# Side-chain replacements in a minibinder against a Sphingobacterium DUF3168 protein

The starting design was a helical minibinder of 81 residues that could not be placed on its target with any confidence. That target was a DUF3168 domain-containing protein from Sphingobacterium.

Target sequence: MRLDPSFELRAGYIGSLANLMYKGVNVPAFDEIRDSGDVSKNYIIISGQTFTEDSLKCGFATDNAISLNIITTFAKGTGTKKTSEEIANMILDRVYPENGETGITINNFHIWKTRLLMNKTLIDETADQRIITKILTFQHNINSIV

Starting design: EDYADLLEKRMKELRKLLKKRNITDPEEIRREINESAQEFYDEMKENGLSDPRELRMFVRLFPDTMFTIIARIYRARFVFR

Co-folded model of the target and the binder:
Amino acid sequence: MRLDPSFELRAGYIGSLANLMYKGVNVPAFDEIRDSGDVSKNYIIISGQTFTEDSLKCGFATDNAISLNIITTFAKGTGTKKTSEEIANMILDRVYPENGETGITINNFHIWKTRLLMNKTLIDETADQRIITKILTFQHNINSIV
Amino acid sequence: EDYADLLEKRMKELRKLLKKRNITDPEEIRREINESAQEFYDEMKENGLSDPRELRMFVRLFPDTMFTIIARIYRARFVFR
């Protein structure tokens, strides 16, 4: 069976987002939902992935999407969209550097095309917190290394 | 109207529904998310907003994306502050 790139893509994202520092504070990235508790006020979740086979003559190719939720947390009645917007720009610099190619490197596969599919902000409140979530969805065309 | 705007609208409507009805059971939340995802898919097809590649990607991503957001809110609602 030709390889599903999902794990390697997710691992590449976790590696690329390592040591993301916003105003001197680490913004950790996780590949699963975390319980409350010691989670940072600002963090990133890889919230979903899909792929569709798009094999070409000589190899296994896939058309992939991966979605990131940038979660920023504030006291109720406070907060700014700027925090998640600045973190999103730092992510874009790593995923979409100035030369227009992805900065994501993955084992056993090659990413040859990347697009930003969605960049939206949702604002919610709980009993004592305001939560501003920025959603980034990227599309990657990925081939198996032959 | 592009499908990213429709997705955002559906996400907001779903979050309001869950809050209004005080739905906190994770399995009920997942079921409501999946129903909303199906409605989103049907709406995209009816409105002709269907690049098949993009639609397929968003149909799979919507439930997981929404569950991540709702789970954050759900956990905060269970922690007394």
């Amino acid at each position: 069976m030709r390889l599903d790139p999902s794990f390697e893509l997710r691992a590449g994202y976790i590696g690329s987002l390592a040591n993301l520092m916003y105003k001197g504070v680490n913004v950790p990235a996780f590949d699963e939902i975390r319980d409350s508790g010691d989670v940072s006020k600002n963090y990133i979740i890889i919230s979903g992935q899909t792929f569709t086979e798009d094999s070409l003559k000589c190899g296994f190719a896939t058309d992939n999407a991966i979605s990131l939720n940038i979660i920023t947390t504030f006291a109720k009645g406070t907060g700014t969209k700027k925090t998640s917007e600045e973190i999103a720009n730092m992510i874009l610099d790593r995923v979409y550097p100035e030369n227009g190619e992805t900065g994501i490197t993955i084992n056993n596969f090659h990413i040859w095309k990347t697009r930003l599919l969605m960049n939206k902000t949702l604002i919610d409140e709980t009993a004592d917190q305001r939560i501003i979530t920025k959603i980034l969805t990227f599309q990657h065309n990925i081939n198996s290394i032959v | 109207e592009d499908y990213a705007d429709l997705l955002e609208k559906r996400m907001k409507e779903l979050r309001k529904l869950l809050k209004k009805r005080n739905i906190t059971d994770p399995e009920e939340i997942r079921r409501e998310i999946n129903e909303s995802a199906q409605e989103f898919y049907d709406e995209m097809k009816e409105n002709g907003l269907s690049d098949p590649r993009e639609l397929r990607m968003f149909v799979r991503l919507f439930p997981d994306t929404m569950f991540t957001i709702i789970a954050r809110i759900y956990r905060a609602r269970f922690v007394f502050r």

All structures and outcomes described here are predictions from a structural model, plausible but untested by experiment. Each candidate was made by replacing binder residues in the best design so far, called the template.

## Helix 3 and the C-terminus

The first candidate combined Arg72Gln in helix 3 with Arg81Asn at the C-terminus. Without a reliable pose, neither arginine had identifiable partners. For this binder, the pair was predicted to be binding-neutral. Its placement remained uncertain, and the starting design stayed the template.

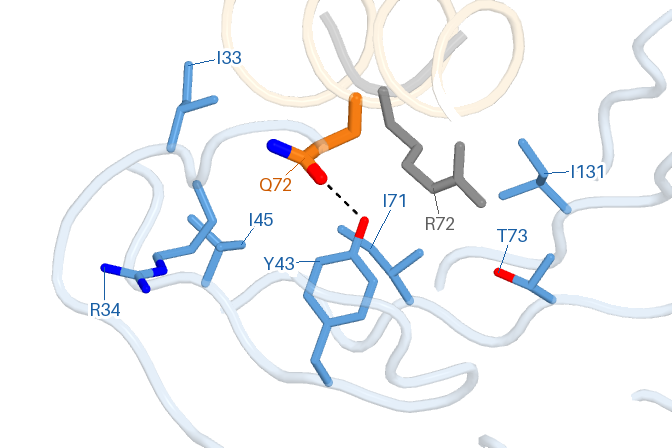
Arg72Gln, with the old side chain in gray, the new one in orange, and target residues including Tyr43, Ile71 and Thr73 in blue. Each close-up shows one of several predicted models, with close polar atoms joined by dashes; a bond that most other predictions lack is treated as absent in the text.

Arg53Phe exchanged another helix 3 arginine, also without assigned contacts, for an aromatic residue. Computed binding seemed weaker than for the template. No dependable pose emerged to explain the loss.

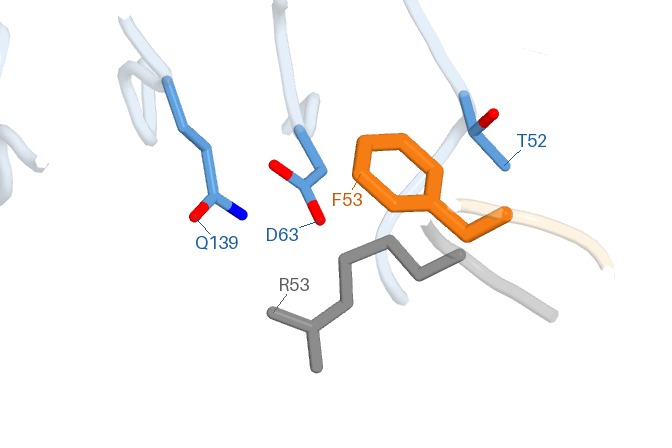
Arg53Phe beside target residues Thr52, Asp63 and Gln139.

The terminal replacement Arg81Asn was then tried alone. It was expected to leave the stability of the complex unchanged, and the binder still had no settled position.

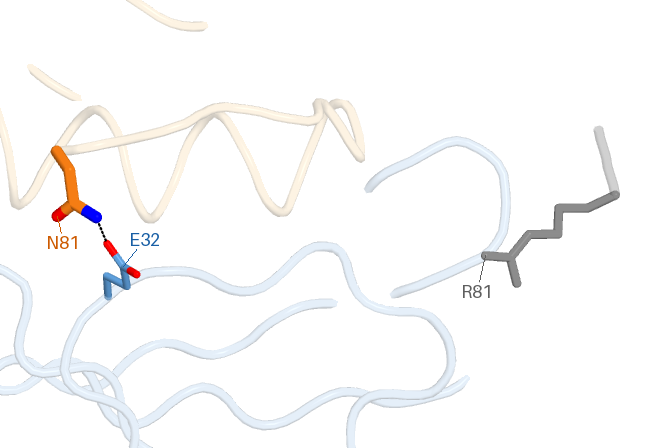
Arg81Asn near target Glu32, with the old binder laid onto the new pose.

Arg53His and Asp64Asn together replaced oppositely charged residues of helix 3. They appeared to leave predicted affinity lower, again without a trustworthy pose. Both candidates lacking Arg53 had lost ground, which suggested a role for it, although Asp64Asn may have contributed here.

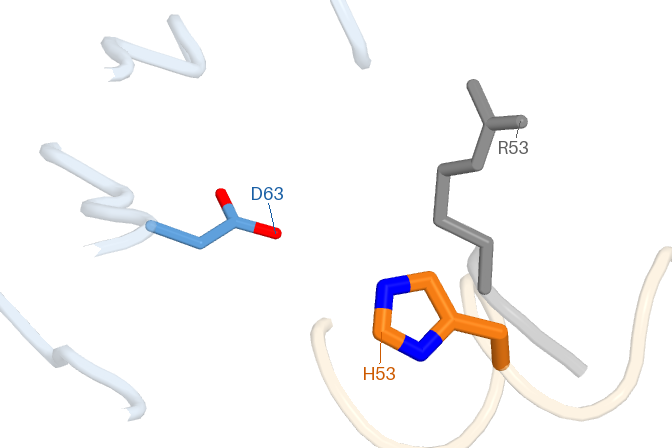
Arg53His near target Asp63, with the old binder superimposed on the new pose.

Phe58Trp enlarged an aromatic residue of helix 3 whose partners were likewise unknown. Incorporating it boosted modelled affinity, and this candidate became the template. The binder now had a defined position across the target's strands, with Trp58 resting against target Met118 and Thr137. The broader indole ring probably covered this largely nonpolar patch more fully than phenylalanine could.

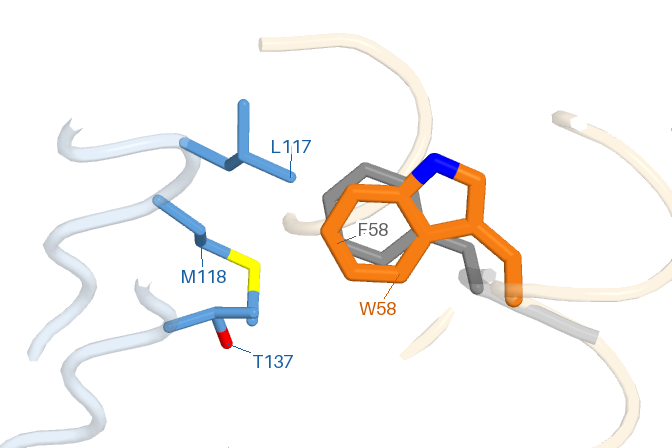
Phe58Trp among target residues Leu117, Met118 and Thr137.

## Helix 1, helix 3 and the tail

The next candidate paired Glu8Lys in helix 1 with Phe80Glu in the C-terminal tail. Glu8 had formed a salt bridge with target Lys120 and touched Leu122, while Phe80 lay against target Ile33. Together the replacements were predicted to hinder binding severely. The defined pose was lost, plausibly because Lys8 would repel target Lys120, though a carboxylate beside an isoleucine could also have been costly.

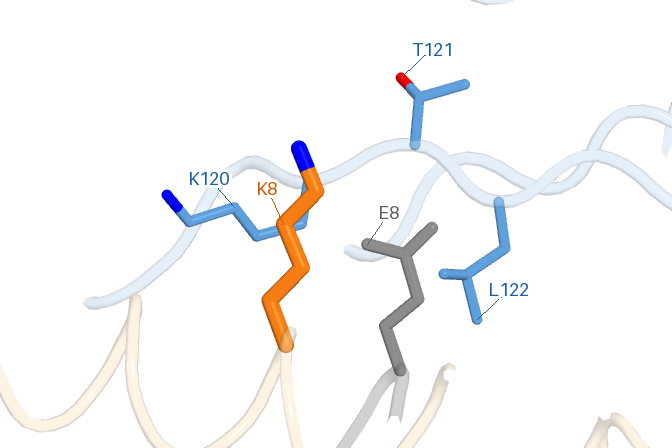
Glu8Lys beside target residues Lys120, Thr121 and Leu122.

Ala4Asp in helix 1 came with Thr68Asn in helix 3. Ala4 had sat against target Met118 and Lys120, and Thr68 against target Ile33, Ile45, Ser47 and Asn69. Predicted binding strength fell far below the template's, and the binder could no longer be placed reliably. Both replacements brought larger, more polar groups to partly hydrophobic surfaces, so either might have been responsible.

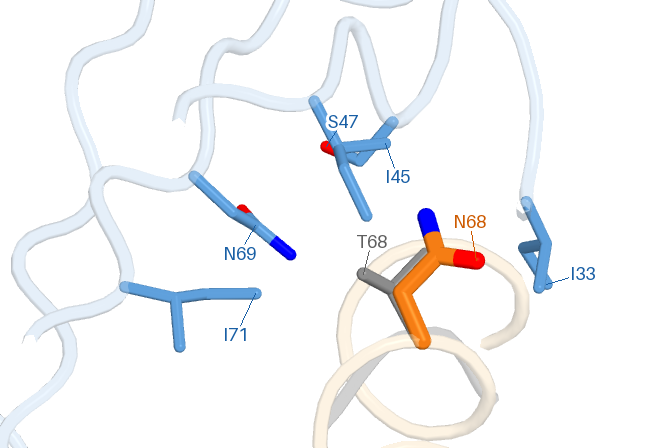
Thr68Asn among target residues Ile33, Ile45, Ser47, Asn69 and Ile71.

Arg77Tyr altered a tail residue that had no persistent contact with the target. It was expected to weaken the complex. The pose became uncertain, a result the contacts did not explain.

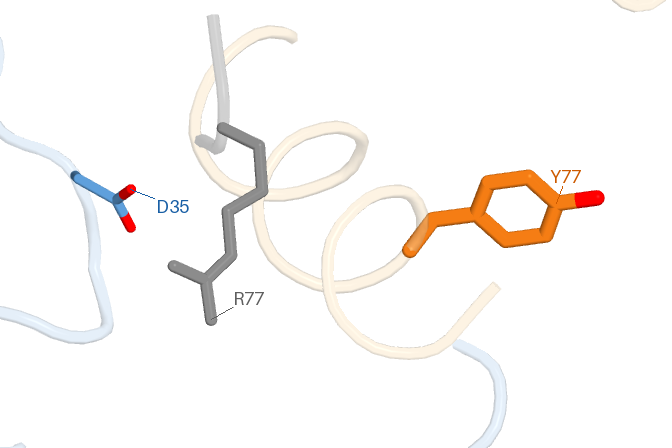
Arg77Tyr near target Asp35, with the variant laid onto the template's pose.

Ile69Thr changed a helix 3 residue that only grazed target Asn69, Leu122, Asp124, Thr133 and Ile135. Computed affinity seemed to stay where it was, and the template was retained. The threonine formed a hydrogen bond to target Asn69, which perhaps just repaid the cost of removing its hydroxyl from water.

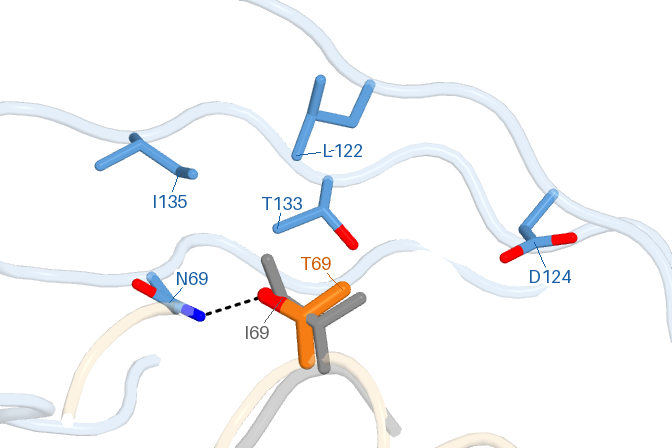
Ile69Thr with target residues Asn69, Leu122, Asp124, Thr133 and Ile135.

Glu1Lys, Asp64Glu and Phe80Gln were introduced together. Glu1 had no lasting partner, Asp64 brushed target Ser47 and Gly48, and Phe80 touched target Ile33. The combination did not appreciably alter predicted affinity and was not carried forward. Glu64 settled against target Gly48, while neither Lys1 nor Gln80 held a contact. Elsewhere, binder Met57 left target Thr50, and binder Arg60 lost its hydrogen bond to the backbone of target Phe51. Gains and losses may have cancelled. Phe80 looked dispensable, pointing tentatively to Glu8Lys as the cause of the earlier loss.

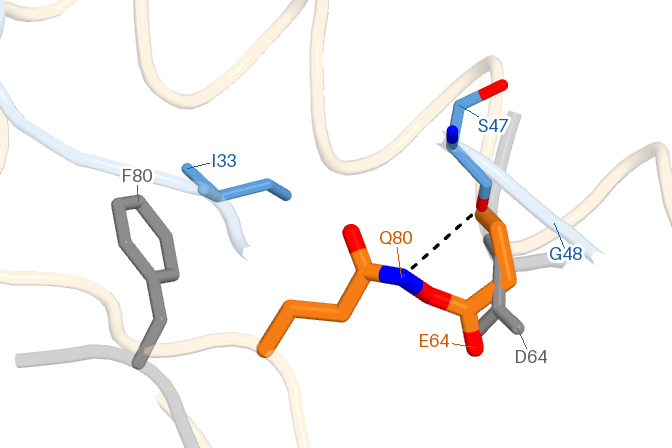
Asp64Glu and Phe80Gln with target residues Ile33, Ser47 and Gly48.

## The centre and rim of the interface

Trp58Arg substituted a charged side chain for the ring lying on target Met118 and Thr137. In the model, it hindered binding greatly, and no reliable pose remained. Set beside the result for phenylalanine, this implied that the site favored a broad aromatic face, which a long, flexible cation could not supply.

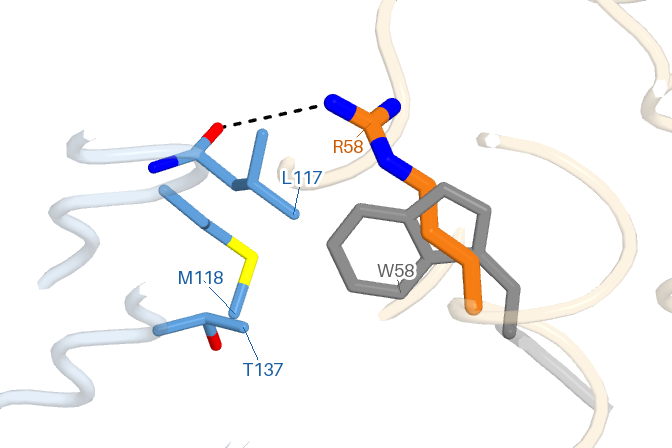
Trp58Arg among target residues Leu117, Met118 and Thr137.

Ala4Arg was combined with Arg75Lys. Ala4 had contacted target Met118 and Lys120, while Arg75, in the loop after helix 3, formed a salt bridge with target Asp128. Modelled binding seemed far weaker than for the template, and the placement again became doubtful. Both candidates that enlarged Ala4 had fared badly despite introducing opposite charges, hinting at limited room. Neither isolated that position, however, and the shorter Lys75 might have reached its partner poorly.

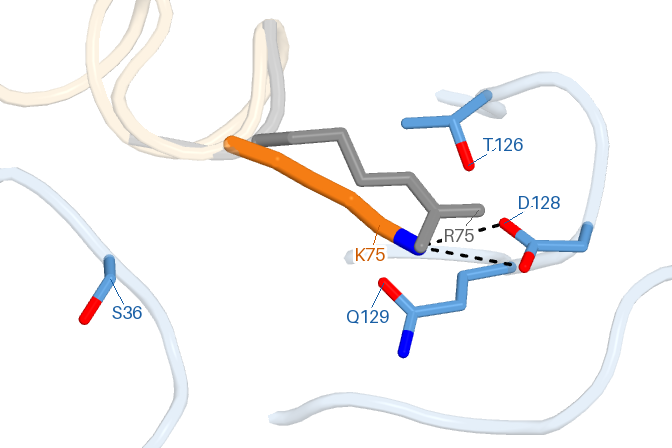
Arg75Lys near target residues Ser36, Thr126, Asp128 and Gln129.

Arg72Gln was next examined alone. In the template, Arg72 lay along target Ser36, Ile71 and Ile131 and hydrogen-bonded to Thr73 and Gln129. The replacement was expected to leave the complex about as stable, and it was not kept. Gln72 touched target Ile71 and Tyr43, hydrogen-bonding to the latter, while binder Thr68 lost contact with target Asn69. One polar network had apparently substituted for another.

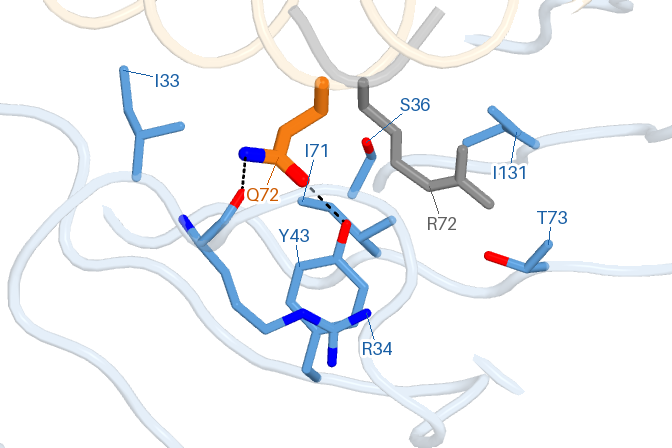
Arg72Gln among target residues including Ser36, Tyr43, Ile71, Thr73 and Ile131.

## The helical face over the target's strands

Met57Arg and Thr68Val both lay in helix 3. Met57 had rested on target Thr50, Ala65 and Leu117, and Thr68 on target Ile33, Ile45, Ser47 and Asn69. The pair appeared to leave predicted affinity higher, and this candidate became the template. Arg57 kept the contacts with Ala65 and Leu117 and added a salt bridge to target Asp63, despite the like charge of target Arg115 nearby. Val68 met target Ile45, Ser47 and Asn69, and the backbone of binder Thr65 gained a hydrogen bond to that asparagine. The gain could have come from the new ion pair or from valine, which offers threonine's branched shape without its hydroxyl.

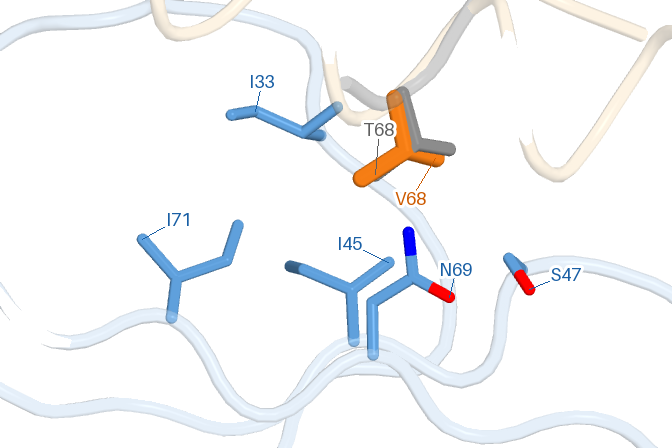
Thr68Val among target residues Ile33, Ile45, Ser47, Asn69 and Ile71.

Arg60Gly, Thr65Ile and Ile73Val followed in the same helix. Arg60 had touched target Thr50, Thr65 target Ile135 and Asn69, and Ile73 target Asp124. Incorporating them raised computed affinity, and all three were carried forward. Ile65 preserved the backbone hydrogen bond and the Ile135 contact while also reaching target Ser67. Gly60 scarcely met Thr50, Val73 stayed on Asp124, and binder Glu8 lost contact with target Leu122. Fuller packing by Ile65 was a plausible explanation, although the replacements were not separated.

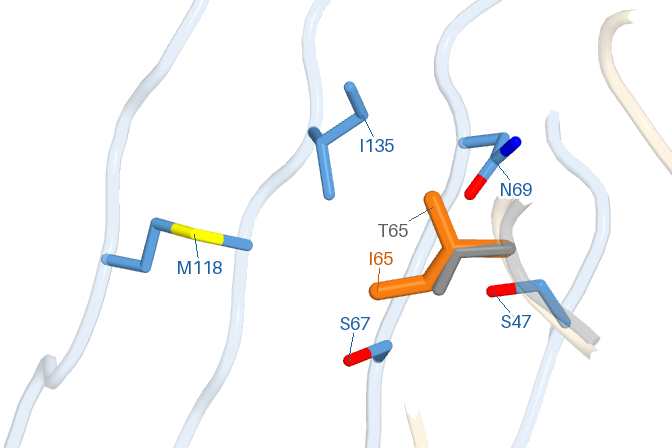
Thr65Ile with target residues including Ser67, Asn69 and Ile135.

Arg15Lys in helix 1 was paired with Ile69Val. Arg15 had lain against target Leu122 and formed a salt bridge with Asp124, while Ile69 made only glancing contacts in the same region. For this binder, the pair was predicted to help binding, and it entered the template. Lys15 retained the salt bridge and hydrogen-bonded to the backbone of target Ile123, and Val69 fitted against target Leu122. Binder Ala71 and Arg72 also gained contacts with target Ile33 and Ser36, respectively. The smaller side chains may have let the helices seat more closely, but neither could be credited alone.

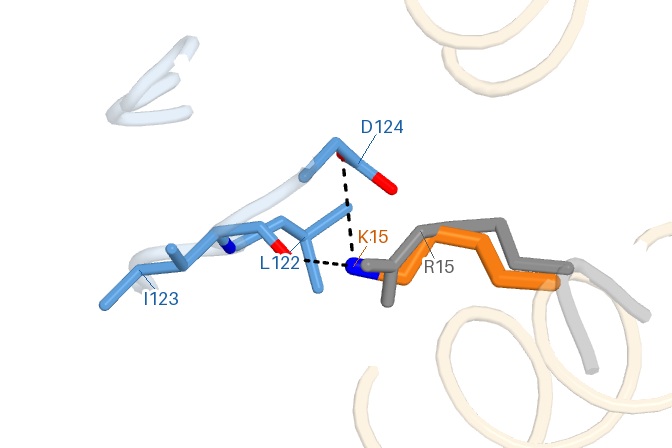
Arg15Lys beside target residues Leu122, Ile123 and Asp124.

## The interface as a whole

This candidate was the best overall, with a confidently modelled interface and far better predicted binding than the starting design. It carried Arg15Lys, Met57Arg, Phe58Trp, Arg60Gly, Thr65Ile, Thr68Val, Ile69Val and Ile73Val.

Final design: EDYADLLEKRMKELKKLLKKRNITDPEEIRREINESAQEFYDEMKENGLSDPRELRRWVGLFPDIMFVVIARVYRARFVFR

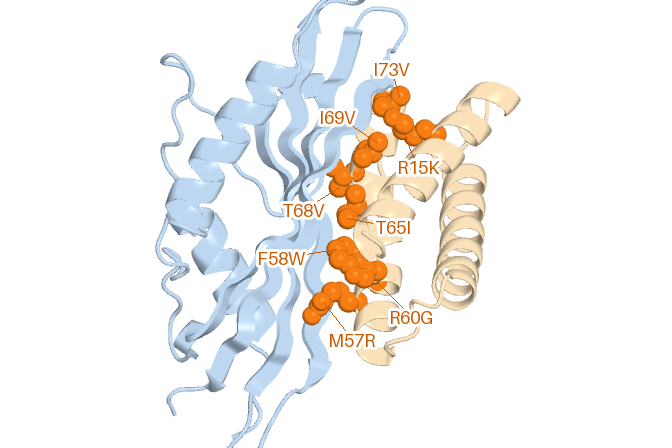
The final complex, with the target in pale blue, the binder in pale orange, and side chains that differ from the start as orange spheres.

The predictions favored a binder that laid a hydrophobic face of helices 1 and 3 across the target's strands. The clearest preference was for tryptophan at binder position 58, over target Leu117, Met118 and Thr137. Combined replacements also supported branched nonpolar residues at binder positions 65, 68 and 69, and a small residue at position 4.

Around this core, the favored design matched the target's charges. Binder Asp5 and Glu8 paired with target Lys120, binder Lys15 with target Asp124, and binder Arg75 with target Asp128, while binder Arg53 and Arg57 faced the acidic patch of target Asp54 and Asp63. Binder position 72 accepted either arginine or glutamine.

The predictions disfavored arginine at binder position 58, phenylalanine at 53 and, for unclear reasons, tyrosine at 77. Less certainly, because the replacements came in pairs, they argued against reversing the charge at position 8, placing a larger charged residue at 4, or introducing asparagine at 68.